The site on this bacterial GIY-YIG nuclease family protein posed a mixed chemical problem. Aromatic and aliphatic side chains from strands, helices and a loop lay among glutamates, basic residues and small polar groups, so a binder had to cover greasy surface without stranding polar atoms away from water.

Target sequence: MPQHEYFVYIMASSTGTLYVGVTSNLEKRVVEHQQGLIEGFTKKYGCNKLIYFEQTSDVRSALEREKQIKNWRREKKQNLLKTLNPQWKDLSLEW

The starting design was a helical minibinder of 83 residues: MAQRYLMRGYRLFRRALERAEDEETRRVISRIRESFIEEAPALIRSGEASVASIRRLLRKKRRELRKYAPSAVAESEAEEAAQ

This is the structural model for those sequences.
Amino acid sequence: MPQHEYFVYIMASSTGTLYVGVTSNLEKRVVEHQQGLIEGFTKKYGCNKLIYFEQTSDVRSALEREKQIKNWRREKKQNLLKTLNPQWKDLSLEW
Amino acid sequence: MAQRYLMRGYRLFRRALERAEDEETRRVISRIRESFIEEAPALIRSGEASVASIRRLLRKKRRELRKYAPSAVAESEAEEAAQ
């Protein structure tokens, strides 16, 4: 069986708008967001910075975590980032 | 920030798997990687994630990997030292 790899991630705009997503290929998905190739929320609001990601090998865990984080109030998403990336640095610049 | 050490872990295992020269080495690297991707989110979800705890986890995984992926480990250590 091929190795399964899933990422739950958060993109941010320059004004602080947050988008939560899930993907099996994080680098490709982030580039697609940055190039405006994905219609919808991230394109509309310019969510081009990758500020957070988590890996898992289990798709159900990834989908449940994405849903969980999406449903958090903004303050709770910010509390996660306070520990992990308090300056909201763009992680894609460190590939 | 703690996320930087998680990013270094991501790159470390990607490089280690890309450079594995045989299937047994690849299997060992994959097993160590699976333990990292289980342990790191557990620290986050339990509220125990910090710069210190994530850095400690990454350094533990580097020690486990060194025999199997020495060039990837050396690069990971150099990236941390340049910080």

All structures and binding outcomes described here were computed, and none was measured. Each mutant was made from the template, meaning the best design up to that point. Substituted positions always belong to the binder, and the residues they contact belong to the target.

## Mutant 1: position 3

Changing Q to M at position 3 was predicted to boost affinity. In helix 1, the glutamine had rested against the target's Y52, L84 and L91 and hydrogen-bonded to the F53 backbone. Methionine traded that bond for added packing on F53 and N85, keeping the main-chain bond to L84. A flexible, nonpolar chain probably suited this largely hydrophobic patch better. The binder's Y10 also gained a hydrogen bond to E27, and its I44 reached Y52. This became the template.

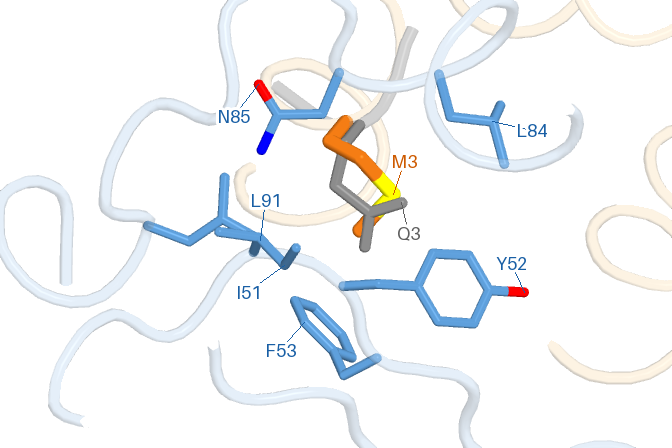
Q to M at position 3, old side chain gray and new orange, with target residues including Y52, F53, L84 and L91 in blue. In every panel, a dashed line is a polar contact in that particular model; the description keeps to bonds found in a majority of the models.

## Mutant 2: positions 2, 14 and 44

With A to R at position 2, R to E at position 14 and I to V at position 44, predicted recognition was far poorer than in the template. No reliable binding mode emerged. A2 and I44 had both leaned on the target's L84, and R14 had paired with E27. Putting a glutamate opposite E27 may have been repulsive, but the substitutions could not be judged separately.

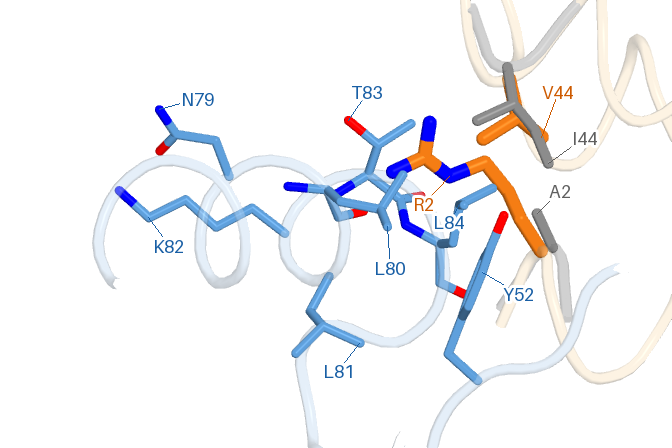
A to R at position 2 and I to V at position 44, overlaid on the template's pose near target Y52, T83 and L84.

## Mutant 3: position 38

The predicted effect of E to R at position 38 was neutral. Neither side chain made lasting contact with the target from this spot on helix 2, which probably explained why reversing the charge mattered so little. The template kept glutamate.

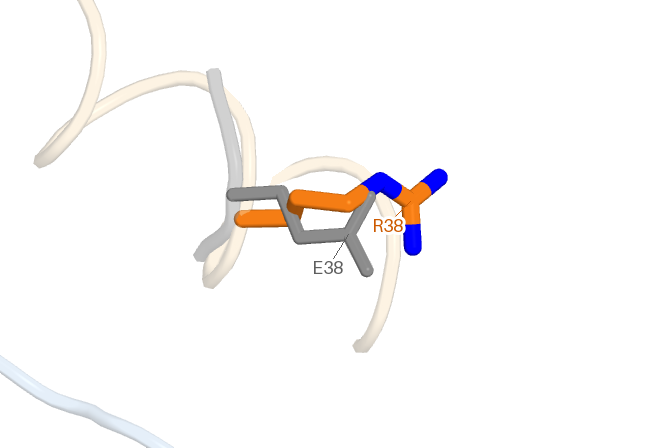
E to R at position 38, with no target residue near enough to draw.

## Mutant 4: position 10

The mutant with Y to G at position 10 was computed to bind worse than the template. From helix 1, the tyrosine had packed against F7, F53 and W95 and hydrogen-bonded to E27. Glycine did none of this and may also have loosened the helix. The binder's R14 and E34 lost their respective links to E27 and S57 too.

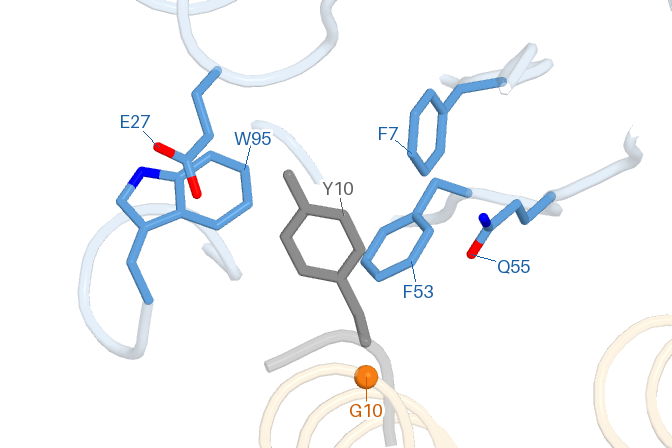
Y to G at position 10, with target F7, E27, F53 and W95.

## Mutant 5: positions 33, 34 and 64

Together, R to Q at position 33, E to Q at position 34 and E to L at position 64 helped predicted binding. On helix 2, position 33 exchanged a salt bridge to E5 for a glancing contact with Q55, while position 34 kept its hydrogen bond to S57. Position 64, in helix 3, stayed out of the interface. The binder's R45 regained a salt bridge to E54, which may have contributed, but no single substitution could take credit. All three were carried forward.

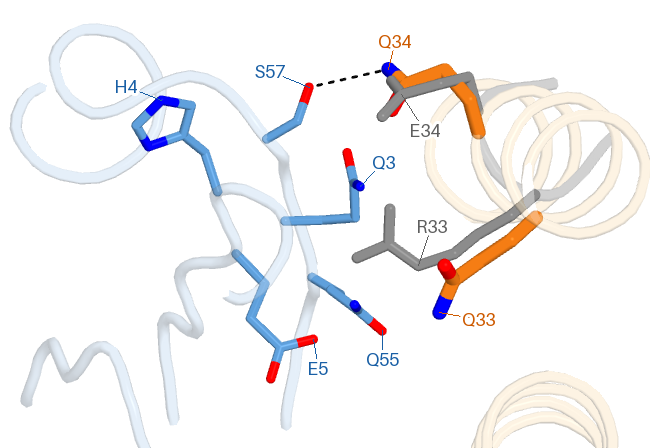
R to Q at position 33 and E to Q at position 34, with target E5, Q55 and S57.

## Mutant 6: positions 3, 33 and 41

Combining M to N at position 3, Q to N at position 33 and P to Y at position 41 severely compromised predicted affinity. The binder could no longer be placed with confidence. Its Q33 and P41 had only grazed Q55, so I suspected the loss of methionine's hydrophobic packing, although a bulky tyrosine could also have interfered.

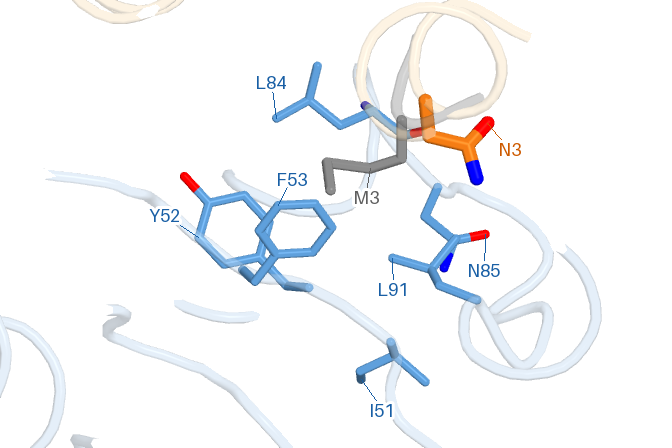
M to N at position 3, with target Y52, F53, L84 and L91.

## Mutant 7: position 45

With R to Y at position 45, modelled recognition about equalled the template's. The helix 2 arginine had formed a salt bridge with E54 while lying against the like-charged R65. Tyrosine hydrogen-bonded to E54 and still packed against R65, so losing an attraction and a repulsion may have balanced out. Arginine stayed.

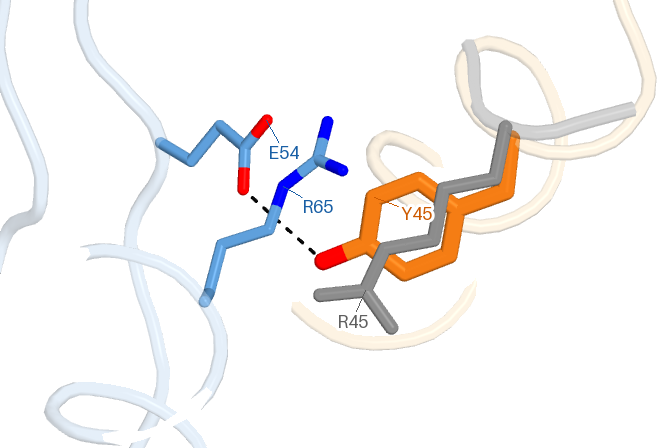
R to Y at position 45, with target E54 and R65.

## Mutant 8: position 41

For P to N at position 41, the computed binding outlook was positive. Proline had merely brushed Q55, whereas asparagine hydrogen-bonded to that residue's backbone. Satisfying a main-chain group on the target strand was a plausible source of the gain, and removing proline may also have eased helix 2. Although the binder's I37 lost contact with T56, and its I44 with Y52, this became the template.

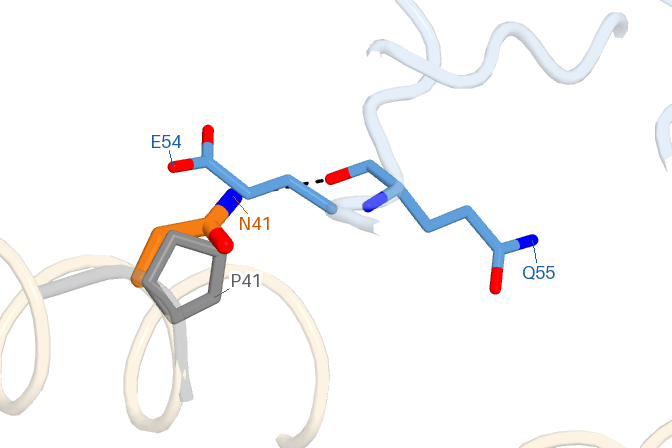
P to N at position 41, with target E54 and Q55.

## Mutant 9: position 23

The mutant with E to D at position 23 was predicted to perform on par with the template. Shortening this helix 2 side chain preserved its charge, and neither version engaged the target steadily. It was not adopted.

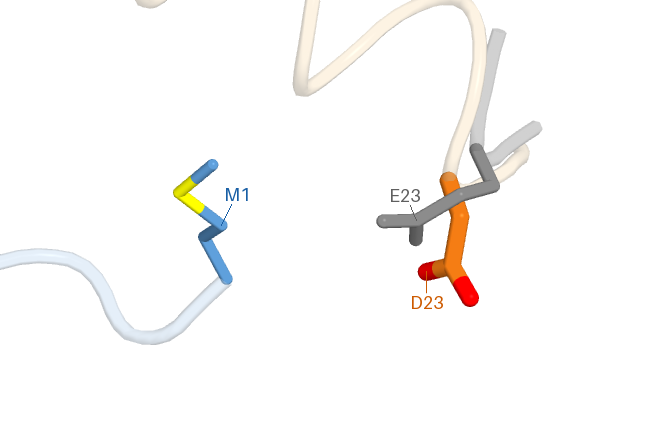
E to D at position 23, with the target's M1.

## Mutant 10: position 34

Changing Q to L at position 34 was neutral for predicted binding. The hydrogen bond to S57, in a target loop, gave way to a faint touch. That bond was apparently worth little, perhaps because water could replace it. The template kept glutamine.

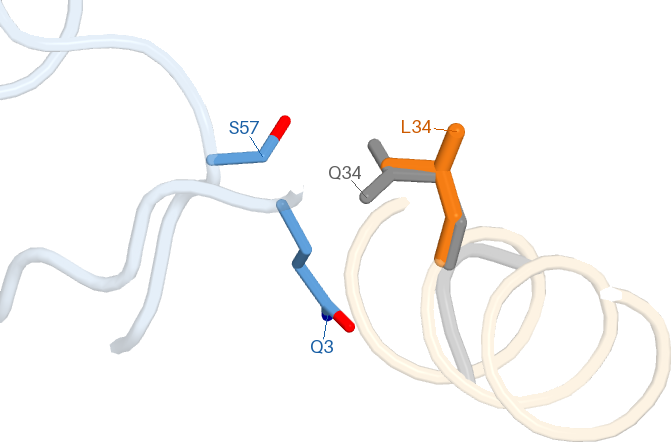
Q to L at position 34, with the target's Q3 and S57.

## Mutant 11: position 11

Substituting R to W at position 11 left predicted affinity about the same. The helix 1 arginine had bonded to the E94 backbone and lain against W95, whereas tryptophan packed against W95 and E27. Meanwhile the binder's M3 lost contact with N85, and its Y10 with W95. The new packing may have just offset these losses, and arginine was retained.

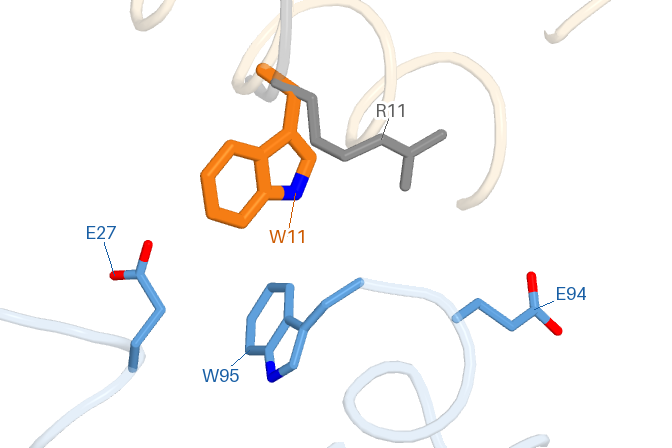
R to W at position 11, with target E27, E94 and W95.

## Mutant 12: position 33

With Q to E at position 33, computed recognition roughly matched the template's. Glutamine had scarcely reached Q55, and glutamate sat near the target's E5. The like charges carried no evident cost, possibly because solvent screened them. The template was unchanged.

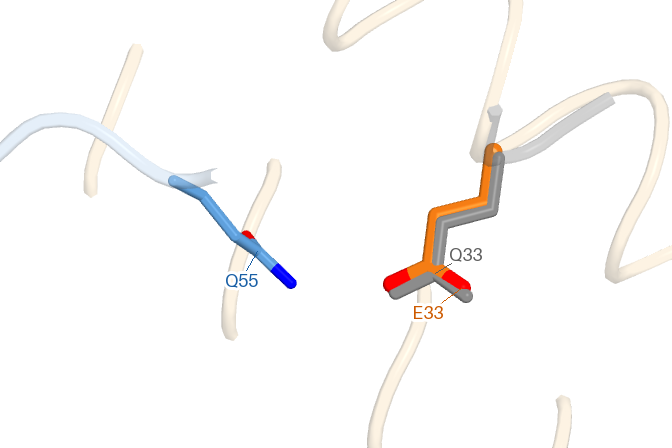
Q to E at position 33, with target Q55.

## Mutant 13: position 7

The predicted effect of M to Y at position 7 on binding was negative. From helix 1, methionine had nestled among F53, L91, E94 and W95. Tyrosine kept F53 and W95 and added hydrogen bonds to E27 and W95, but gave up L91 and E94. The binder's Y10 also came away from F53 and W95, suggesting that the rigid ring disturbed more packing than its new bonds repaid.

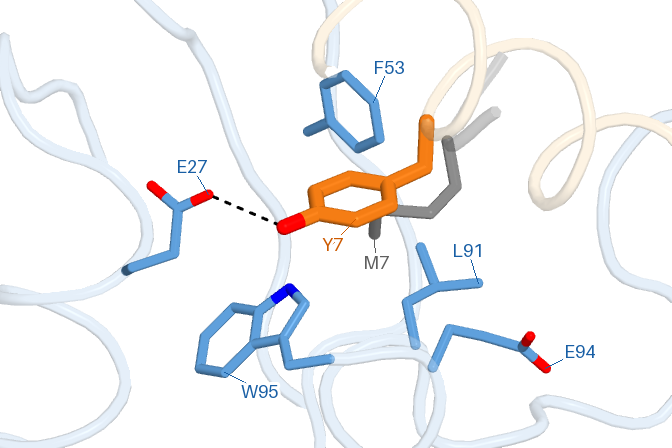
M to Y at position 7, with target E27, F53, L91 and W95.

## Mutant 14: positions 1, 3 and 26

The mutant with M to S at position 1, M to W at position 3 and R to K at position 26 was predicted to bind far worse than the template. Serine swapped packing on N85 and K89 for a hydrogen bond to E94, tryptophan lost N85 and the main-chain bond to L84, and lysine made no lasting contact. The binder shifted, separating its A2 from L84 and its R4 from E94. An oversized indole was a plausible cause, though it was not tested alone.

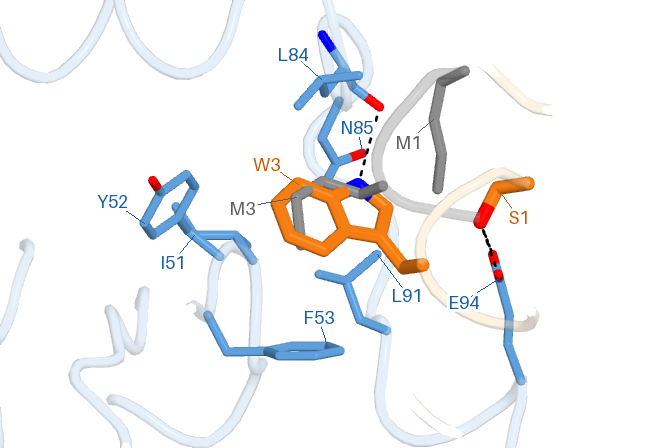
M to S at position 1 and M to W at position 3, with target F53, L84, N85 and E94.

## Mutant 15: position 41

Changing N to K at position 41 hindered predicted binding. Lysine hydrogen-bonded to T56 in place of the Q55 backbone. The two bonds did not seem interchangeable, perhaps because the short amide met the strand neatly while the long, charged chain cost more to immobilize.

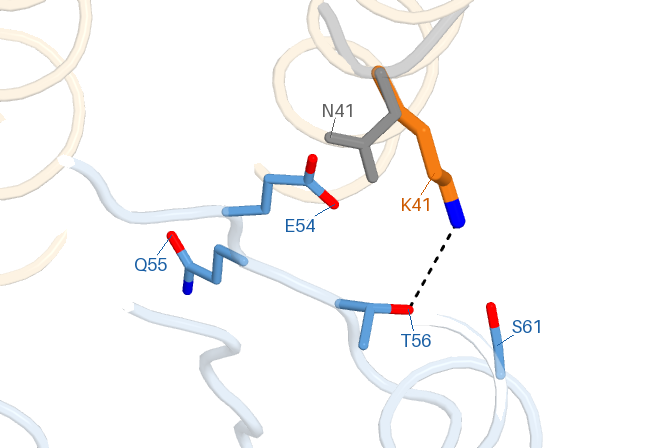
N to K at position 41, with target E54, Q55 and T56.

## Mutant 16: position 3

Substituting M to F at position 3 compromised predicted affinity. Phenylalanine kept Y52, F53, L84 and L91 but lost N85. The binder's A2 also lost its backbone bond to L84, and its R4 the salt bridge to E94. Hydrophobicity alone seemed insufficient, as the stiff ring probably unsettled the start of helix 1.

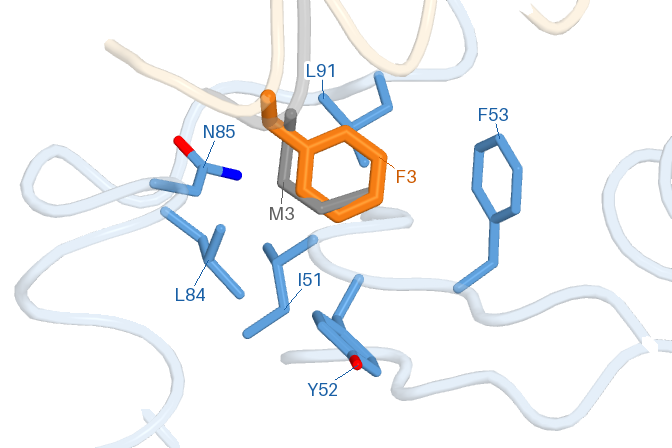
M to F at position 3, with target Y52, F53, L84 and N85.

## Mutant 17: position 45

With R to T at position 45, predicted recognition was about level with the template's. Threonine gave up the E54 salt bridge and only skimmed R65. As with tyrosine, this suggested that arginine gained little overall between an acidic and a basic neighbour. Threonine was not kept.

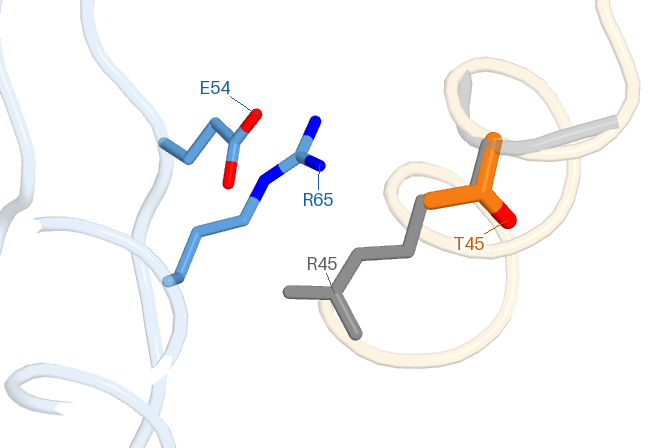
R to T at position 45, with target E54 and R65.

## Mutant 18: positions 1, 3 and 11

For M to E at position 1, M to L at position 3 and R to A at position 11, the computed binding outlook was strongly negative. Glutamate gained a salt bridge to K89, but leucine lost F53 and the backbone bond to L84, and alanine abandoned E94 and W95. The binder's Y10 exchanged E27 and W95 for Q55. Thinner coverage of the target's aromatics may have been responsible, though the blame could not be apportioned.

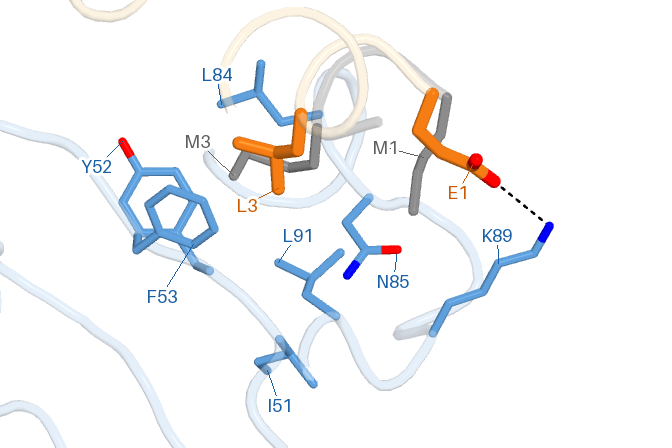
M to E at position 1 and M to L at position 3, with target F53, L84, K89 and L91.

## Mutant 19: position 26

Changing R to K at position 26 was neutral for modelled binding. Only a marginal contact between helix 2 and the target's M1 disappeared, which pointed to the other substitutions as the trouble in mutant 14. Arginine stayed.

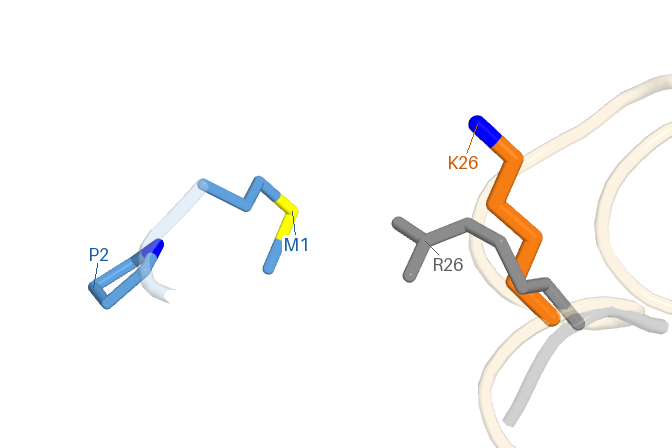
R to K at position 26, with the target's M1 and P2.

## The final design

The best design was mutant 8, predicted to bind far better than the start, with a confidently modelled interface. It carried Q to M at position 3, R to Q at position 33, E to Q at position 34, P to N at position 41 and E to L at position 64.

Final sequence: MAMRYLMRGYRLFRRALERAEDEETRRVISRIQQSFIEEANALIRSGEASVASIRRLLRKKRRLLRKYAPSAVAESEAEEAAQ

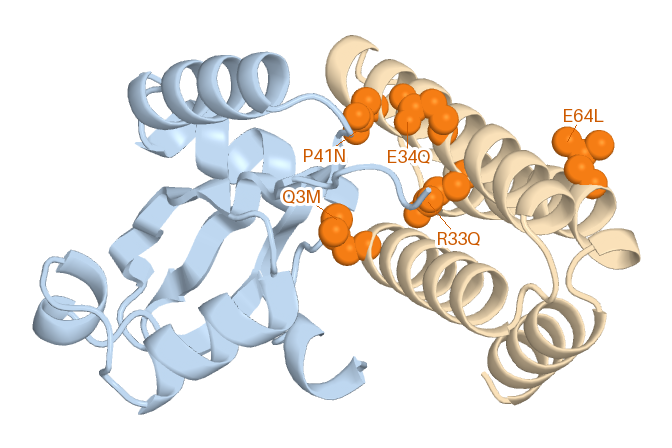
The final complex, target pale blue and binder pale orange, with side chains that differ from the start as orange spheres.

## What this target wanted

The predictions favored an interface carried by helix 1. Flexible methionines were preferred at binder positions 3 and 7, together covering the target's Y52, F53, L84, L91 and W95, with a tyrosine at 10 spanning the aromatics and reaching E27. Around these, positions 2 and 3 made backbone bonds to L84, and arginines at 4, 11 and 14 met the target's E94 and E27, although tryptophan served about as well at 11.

On helix 2, the predictions favored a short amide at position 41 that could bond to the Q55 backbone, while positions 23, 26, 33, 34, 38 and 45 tolerated the single substitutions tried. They argued against aromatic rings at 3 or 7, stripping the side chain from 10, and lysine at 41. New polar bonds did not rescue predicted binding in the mutants that replaced the methionine at 3 or 7.